Target, phosphoribosyl-ATP diphosphatase from Alphaproteobacteria: MINELVKIIRERKNSNPDKSYTSSLLSGGLDKCIDKLEEEFGELKESLNKKKNEVHETADLLYHLLVALEAADVKFEDVLKELEKRKEQSGLEEKNNRS

Starting antibody Fv: VH: EVQLVESGGGLVQPGGSLRLSCAASGFTSSFDLLSWVRQAPGKGLEWVATIIVDDDTPYYLDSVKGRFTISRDSSKNTLYLQMNSLRAEDTAVYYCAPGKPLGEMYWGQGTLVTVSS VL: DIQMTQSPSSLSASVGDRVTITCKASQNIYFLLAWYQQKPGKAPKTLIYLANTLQTGVPSRFSGSGSGTDFTLTISSLQPEDFATYFCLQGLDIPLTFGQGTKVEIK

Here is the predicted structure of the unmutated complex.
């Protein structure tokens, strides 16, 4: 699911902005994508506090996060590699770094 | 509770004009896309127009382009469809259909537009 | 434009039957497909979105499957209230396009 969504967004980056909402959002540039991401984060905060529509609002945020990353030329795969690196080092490296 | 109420349909002669309205209430999240979808009597569903909430960019079915105008008033939470130069083939029930980028779509009750001489 | 083709155009079935409706896209739409139910004189009702996600309040006898170009709506045990017309919709590209519909009737 997430990998397919990343692929859809990546394919839309240089396509005609008339082709889809994703194309339109990407053509508006990074600042537009960030503004939309901020809006969706606000909606998620409200949803979590009210315990209503949490899954839908989280999905909305994730979509817009991936769009913003693509607009900034950040590969989502590199984010996952960073998390995996932290996981592999967390036990021993965390203990050593506390000293 | 989510409610979508279309209005403005009616009987009009070819070449005439109508303005459809859709009032939305009870939504707990915003929509990114607002659409009009129509259904001719005994026929399937046909997308007519979409407006992007962020910047009001409109998109139209080729056969209505230049005749129909989609717009909205965010202060009244209302979607509009201005239909000019109406033709017999525009006869249909018109549905207001707000949605999300990944395909979730909601539907109003519809308003009937009849274009006949 | 992406064309959506449904099969069959109509079918007759008995209460309790397993019903399968297919939808084929003219190009890859990934998982961006929705299924709607429409009863005569009523607005469409969302059954499934994102190919296989059941809308809240829809009975579990409805299910969706497929990805890419080939999609299926299944009703595992047809009920009297399920006699209706079913439509698919692709949500990838503008213009949004619907399948022509499948009418499910009582045998």
């Amino acid at each position: 699911m997430i990998n397919e969504l990343v692929k859809i967004i990546r394919e839309r980056k240089n396509s005609n902005p008339d082709k889809s909402y994703t194309s339109s959002l990407l053509s508006g540039g990074l600042d537009k994508c960030i503004d939309k991401l901020e809006e969706e984060f606000g909606e998620l905060k409200e949803s979590l506090n009210k315990k209503k529509n949490e899954v839908h609002e989280t999905a909305d945020l994730l979509y817009h996060l991936l769009v913003a990353l693509e607009a900034a030329d950040v590969k989502f795969e590199d984010v996952l590699k960073e998390l995996e690196k932290r996981k592999e080092q967390s036990g021993l490296e965390e203990k050593n770094n506390r000293s | 509770e989510v409610q979508l109420v279309e209005s403005g349909g009616g009987l009009v002669q070819p070449g005439g004009s109508l303005r459809l309205s859709c009032a939305a209430s009870g939504f707990t999240s915003s929509f990114d896309l607002l659409s009009w979808v129509r259904q001719a009597p005994g026929k399937g569903l046909e997308w007519v127009a979409t407006i992007i909430v962020d910047d009001d960019t409109p998109y139209y079915l080729d056969s209505v382009k230049g005749r129909f105008t989609i717009s909205r008033d965010s202060s009244k939470n209302t979607l509009y469809l201005q239909m000019n130069s109406l033709r017999a083939e525009d006869t249909a029930v018109y549905y207001c259909a707000p949605g999300k980028p990944l395909g979730e779509m909601y539907w109003g009750q519809g308003t009937l537009v009849t274009v006949s001489s | 434009d992406i064309q959506m083709t449904q099969s069959p155009s109509s079918l007759s079935a008995s209460v309790g039957d397993r019903v399968t409706i297919t939808c084929k896209a003219s190009q890859n739409i990934y998982f961006l497909l929705a299924w709607y139910q429409q009863k005569p004189g009523k607005a469409p009702k969302t059954l499934i979105y994102l190919a296989n996600t059941l809308q809240t309040g829809v009975p579990s006898r409805f299910s969706g499957s497929g990805s890419g170009t080939d999609f299926t709506l299944t009703i595992s045990s047809l009920q009297p209230e399920d006699f209706a017309t079913y439509f698919c919709l692709q949500g990838l590209d503008i213009p949004l396009t619907f399948g022509q519909g499948t009418k499910v009737e009582i045998k």

The site is mostly helical, mixing hydrophobic residues such as Ile8, Tyr21 and Tyr63 with many charged ones, and includes a loop from Pro17 to Ser20. Antibody residues are marked heavy or light and numbered sequentially along each chain; unmarked residues are the target's.

All structures, and all verdicts on binding, come from computation rather than measurement. Each trial modifies the template, the best design so far.

Problem 1. What follows from changing heavy Asp55 to Asn and light Ile94 to Phe?

Solution. Predicted affinity is higher, and this design becomes the template. In CDR-H2, heavy Asn55 trades a salt bridge with Lys32 for a hydrogen bond to Ser24. In CDR-L3, light Phe94 keeps the backbone hydrogen bond with Lys19 and still rests on Ser20. Light Tyr30 and Phe31 also gain packing against Glu4 and Leu5 respectively. Neither substitution can be credited alone.

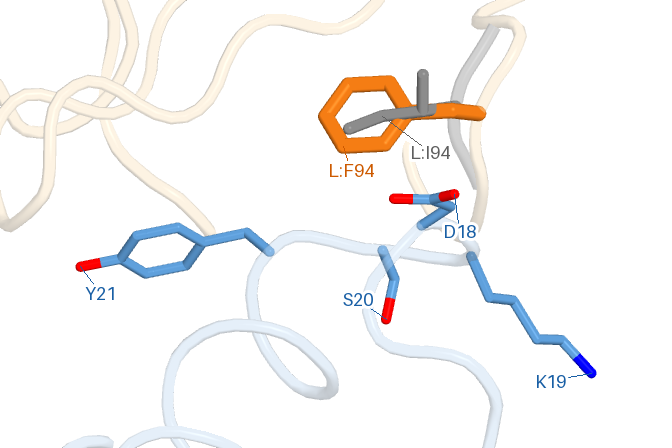
Light Ile94 to Phe beside target Lys19 and Ser20, with the old side chain gray, the new one orange and target residues blue. In every panel, a dashed line is a polar contact in that particular model; some don't hold up in repeat predictions, and the text doesn't count them.

Problem 2. How do heavy Asp54 to Phe and light Asp93 to Glu affect binding?

Solution. Computed binding goes up, and both are carried forward. Heavy Asp54 had a hydrogen bond to Tyr21 and a salt bridge with Lys36, but lay near the like-charged Glu39. Phe instead packs against Tyr21 and Leu25, plausibly a better match for that hydrophobic surface. Light Glu93 preserves the salt bridge with Arg12.

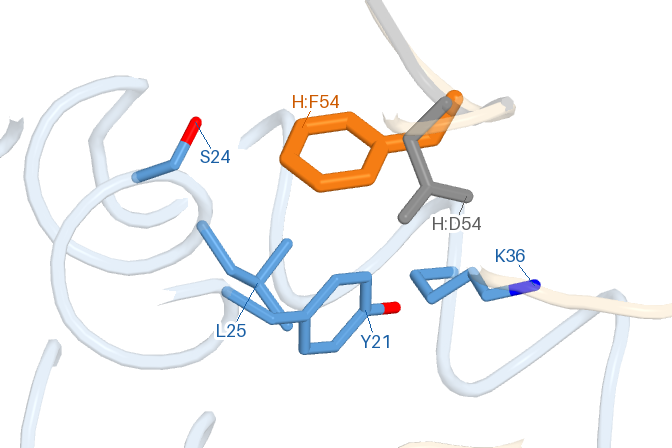
Heavy Asp54 to Phe with target Tyr21, Ser24, Leu25 and Lys36.

Problem 3. Consider heavy Ser29 to Ile, heavy Leu33 to Trp, light Tyr30 to Ile and light Leu32 to Gln. What happens?

Solution. The modelled interaction gets much weaker, so the template stays. Heavy Ile29 lies against Asn53 and His56 but cannot keep serine's hydrogen bond to Glu57. Light Gln32 loses leucine's hydrophobic contact with Ile8. Light Ile30 still touches Ile8, and heavy Trp33 still touches Tyr21. The lost contacts may explain the drop, though the larger Trp could also fit poorly.

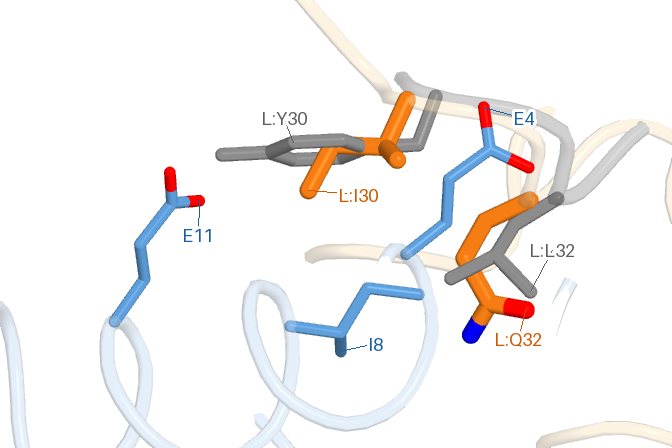
Light Tyr30 to Ile and light Leu32 to Gln near target Glu4, Ile8 and Glu11.

Problem 4. What is the effect of heavy Asp32 to Arg, heavy Phe54 to Arg, heavy Pro101 to Thr and light Tyr30 to Phe?

Solution. Predicted affinity is far lower, and the set is dropped. The antibody cannot be placed reliably, so its new contacts are unknown. All three original heavy residues packed against Tyr21, and heavy Asp32 also paired with Lys36. Arginines here might disrupt that packing and repel the lysine.

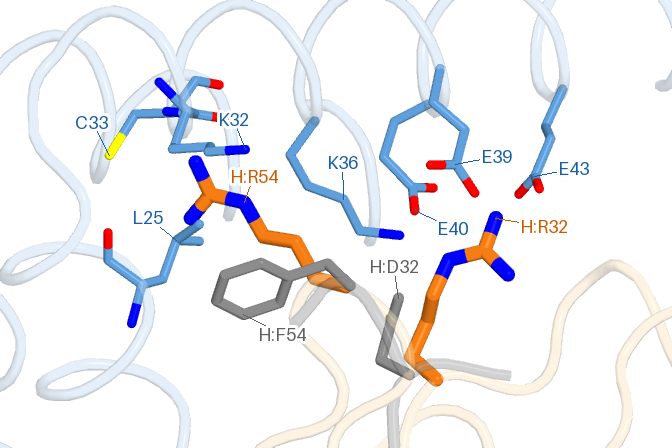
Heavy Asp32 to Arg and heavy Phe54 to Arg, laid onto the earlier design's pose, near target Leu25, Lys36 and Glu39.

Problem 5. How does the design respond to heavy Ile52 to Leu, heavy Val53 to Thr, light Gln55 to His and light Leu92 to Tyr?

Solution. The set is predicted to boost binding and enters the template. Light Leu92 only grazed the target, whereas Tyr hydrogen-bonds to Glu11, packs against Arg12 and bonds to it through the backbone. That makes it the likeliest contributor, even as light Glu93 loses its Arg12 salt bridge. Heavy Leu52 remains on Tyr21, and the other two positions make no lasting contact.

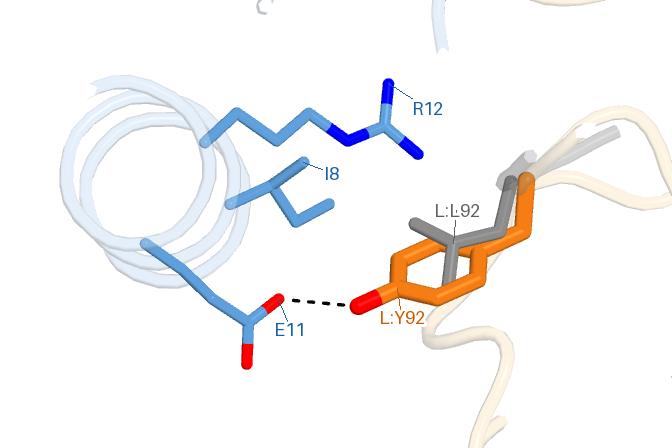
Light Leu92 to Tyr with target Ile8, Glu11 and Arg12.

Problem 6. What comes of heavy Pro101 to Met, heavy Tyr106 to Thr and light Phe94 to Tyr?

Solution. Computed binding goes down, and none is kept. Heavy Met101 still meets Tyr21 and Tyr63, heavy Thr106 gives up a faint touch on His56, and light Tyr94 keeps its backbone bond but no longer packs against Lys19. Heavy Asp32 now lies near the like-charged Asp60, although favorable contacts appear elsewhere. Perhaps proline's rigidity helps shape CDR-H3.

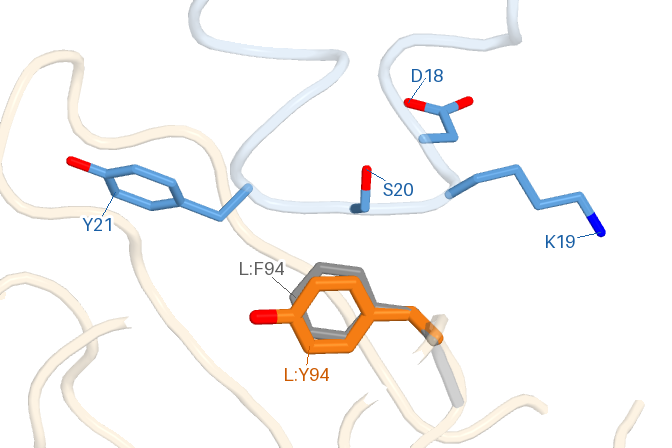
Light Phe94 to Tyr beside target Asp18 to Tyr21.

Problem 7. Take heavy Glu104 to Asn, light Tyr92 to Trp and light Glu93 to Asp. How does binding compare?

Solution. Predicted affinity is about the same, and the template stands. Light Trp92 lacks the hydrogen bond to Glu11 but spreads over Ile8, Glu11 and Arg12. Light Asp93 adds a salt bridge with Arg12, while heavy Asn104 loses contact with His56. Gains and losses may cancel.

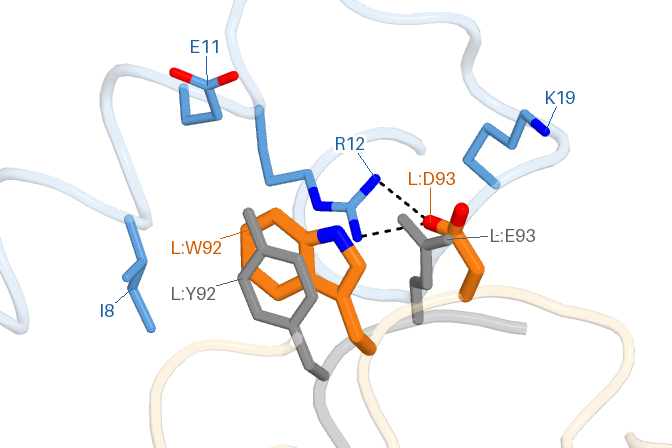
Light Tyr92 to Trp and light Glu93 to Asp with target Ile8, Glu11, Arg12 and Lys19.

Problem 8. What about heavy Ser30 to Asn, heavy Leu33 to Val, heavy Thr57 to Ala and light Leu50 to Ile?

Solution. These are predicted to be harmless, but are not adopted. Heavy Asn30 reproduces serine's hydrogen bonds to Glu39 and Glu43, and the smaller heavy Val33 still reaches Tyr21. Heavy 57 and light 50 merely brush Ser24 and Met1, before and after.

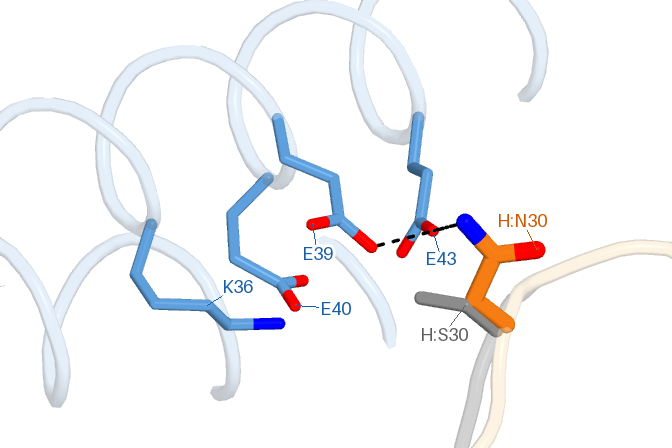
Heavy Ser30 to Asn near target Glu39 and Glu43.

Problem 9. What results from heavy Leu102 to Tyr with light Phe31 to Tyr?

Solution. The pair is predicted to diminish binding and is discarded. Heavy Tyr102 stays on Tyr63 and adds a hydrogen bond to Thr22. Light Tyr31 keeps Met1 and Glu4 but loses Leu5 and Ile8, suggesting that a hydroxyl suits this hydrophobic patch poorly.

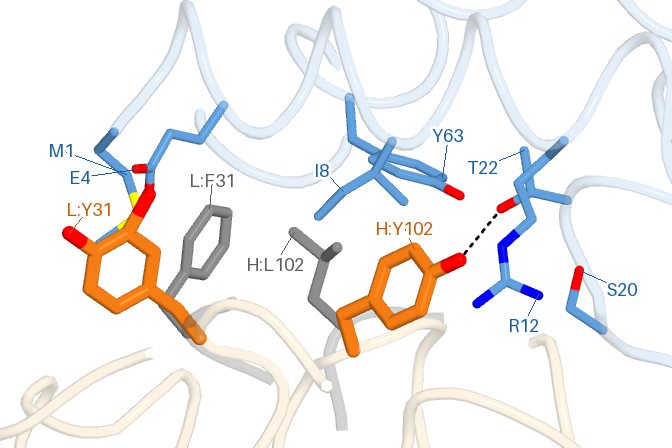
Light Phe31 to Tyr and heavy Leu102 to Tyr with target Met1, Glu4, Ile8, Thr22 and Tyr63.

Problem 10. How do heavy Ser30 to Lys, heavy Pro58 to Ala and light Phe94 to Arg fare?

Solution. Computed binding holds roughly level, leaving the template in place. Light Arg94 adds hydrogen bonds to Ser24 and the backbone of Asp18 and Ser20. Heavy Lys30, however, forfeits the bonds to Glu39 and Glu43 without forming a salt bridge, and heavy Asn55 and Tyr59 lose their bonds to Ser24 and Pro17, the tyrosine switching to Ser24. Heavy 58 stays clear of the target.

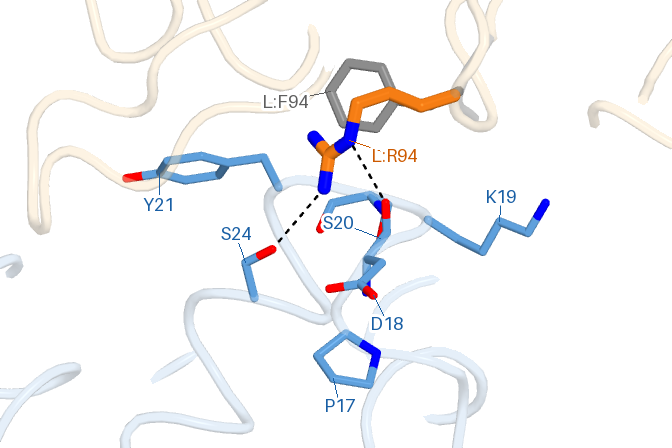
Light Phe94 to Arg beside target Pro17 to Tyr21 and Ser24.

Problem 11. What happens with heavy Phe54 to His and light Tyr92 to Leu?

Solution. Predicted affinity is lower, so both are rejected. Heavy His54 retains the packing partners of Phe and adds a hydrogen bond to Ser24. Light Leu92 gives up tyrosine's hold on Glu11 and Arg12, although light Glu93 regains its Arg12 salt bridge. This supports a role for light Tyr92, but the more polar His may share responsibility.

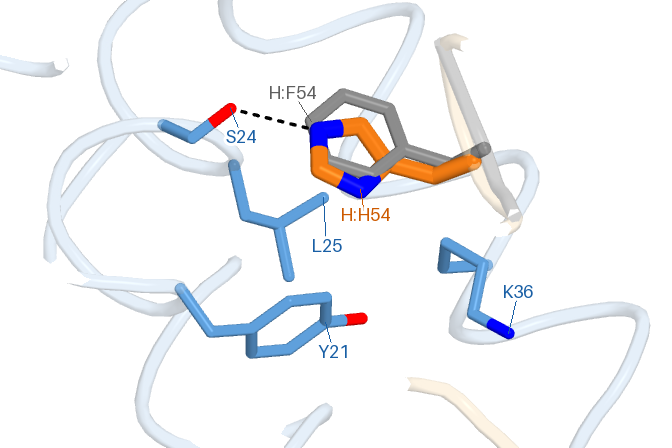
Heavy Phe54 to His with target Tyr21, Ser24, Leu25 and Lys36.

Problem 12. What do heavy Glu104 to Pro and light Phe94 to Ile do?

Solution. The modelled interaction is essentially unchanged, and so is the template. Heavy Pro104 leaves His56 and heavy Asn55 loses its Ser24 bond, so both contacts appear dispensable. Light Ile94 no longer packs against Ser20 but keeps the backbone bond with Lys19, which needs no particular side chain.

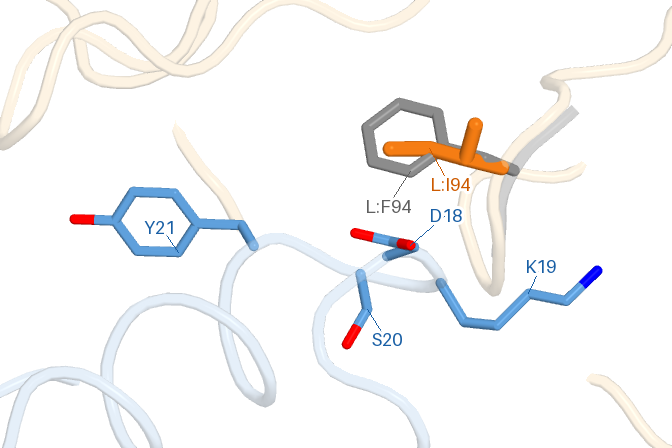
Light Phe94 to Ile beside target Lys19 and Ser20.

Problem 13. What is expected from heavy Ser29 to Gln and light Tyr92 to Arg?

Solution. Together they are predicted to be harmful, and neither is retained. Heavy Gln29 loses the hydrogen bond to Glu57. Light Arg92 forms a salt bridge with Glu11 but puts positive charge beside Arg12, where the ring had packed. Repulsion may offset the new attraction.

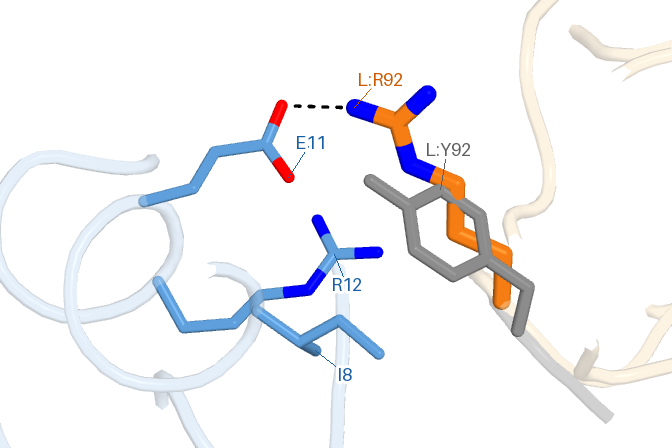
Light Tyr92 to Arg with target Ile8, Glu11 and Arg12.

Problem 14. How does binding respond to heavy Phe31 to Pro, heavy Gly99 to Arg and light Glu93 to Asp?

Solution. The modelled interaction gets stronger, giving a new template. Light Asp93 forms a salt bridge with Arg12 in place of glutamate's with Lys19. Neither heavy position touches the target steadily, and heavy Ser30 and Glu104 lose side-chain hydrogen bonds. The contacts do not fully explain the gain; the heavy substitutions might act through loop shape.

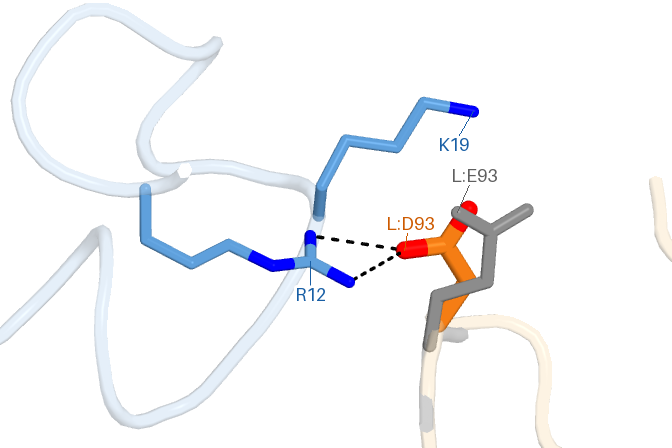
Light Glu93 to Asp with target Arg12 and Lys19.

Problem 15. What follows from heavy Leu33 to Phe and heavy Pro101 to Ser?

Solution. Computed binding goes down sharply, and the template stays. Heavy Phe33 still touches Tyr21, while heavy Ser101 keeps Tyr21 and Tyr63 but loses His64. So small a change in contacts hardly accounts for the drop. Crowding at heavy 33 or a looser CDR-H3 would each fit earlier trials.

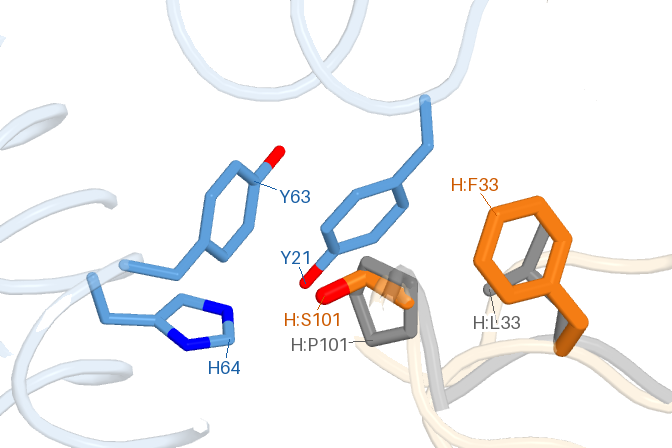
Heavy Pro101 to Ser and heavy Leu33 to Phe with target Tyr21, Tyr63 and His64.

Problem 16. What is the result of heavy Tyr59 to Val and light Asp93 to Asn?

Solution. Predicted affinity barely moves, and the pair is not adopted. Heavy Val59 loses the hydrogen bond to the Pro17 backbone and only skims Asp18. Light Asn93 replaces the Arg12 salt bridge with a hydrogen bond, suggesting that charge is optional there.

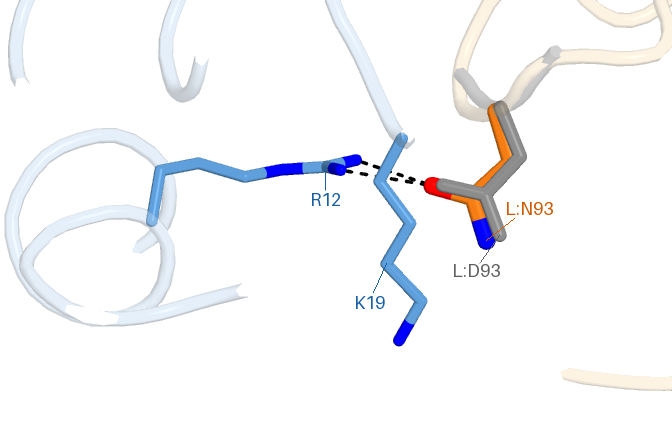
Light Asp93 to Asn with target Arg12 and Lys19.

The best design is the template from trial 14, with predicted binding far above the start and a confidently modelled interface: VH: EVQLVESGGGLVQPGGSLRLSCAASGFTSSPDLLSWVRQAPGKGLEWVATILTFNDTPYYLDSVKGRFTISRDSSKNTLYLQMNSLRAEDTAVYYCAPRKPLGEMYWGQGTLVTVSS VL: DIQMTQSPSSLSASVGDRVTITCKASQNIYFLLAWYQQKPGKAPKTLIYLANTLHTGVPSRFSGSGSGTDFTLTISSLQPEDFATYFCLQGYDFPLTFGQGTKVEIK

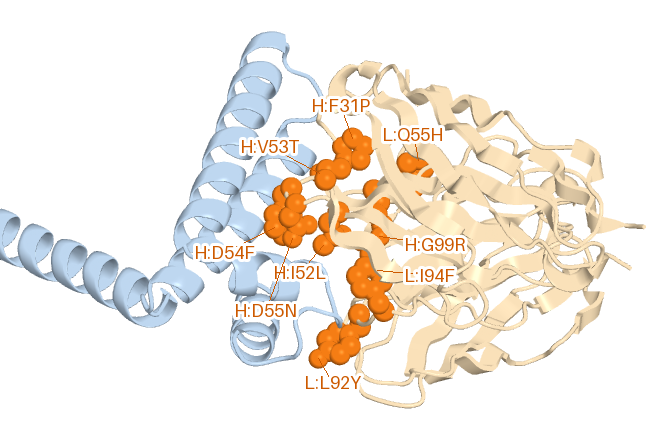
The final complex, with the target pale blue, the binder pale orange and side chains that differ from the start as orange spheres.

Since substitutions always came in groups, preferences at single positions remain inferences. Around Tyr21, the predictions favor hydrophobic packing from heavy Phe54, Leu52, a modest aliphatic residue at heavy 33, and heavy Pro101, which joins heavy Leu102 on Tyr63. The patch at Leu5 and Ile8 suits light Phe31, and Glu11 and Arg12 suit an aromatic ring at light 92, with Asp or Asn at light 93. Heavy Ser29 bonding to Glu57 and heavy Asp32 pairing with Lys36 look worth keeping. Light 94 binds Lys19 through its backbone and tolerates Phe, Ile or Arg, while heavy 30, 59 and 104 also accept change.

The predictions argue against large aromatics at heavy 33, replacing heavy Pro101 or Ser29, arginine at heavy 32, heavy 54 or light 92, and added polarity at light 31 or 32.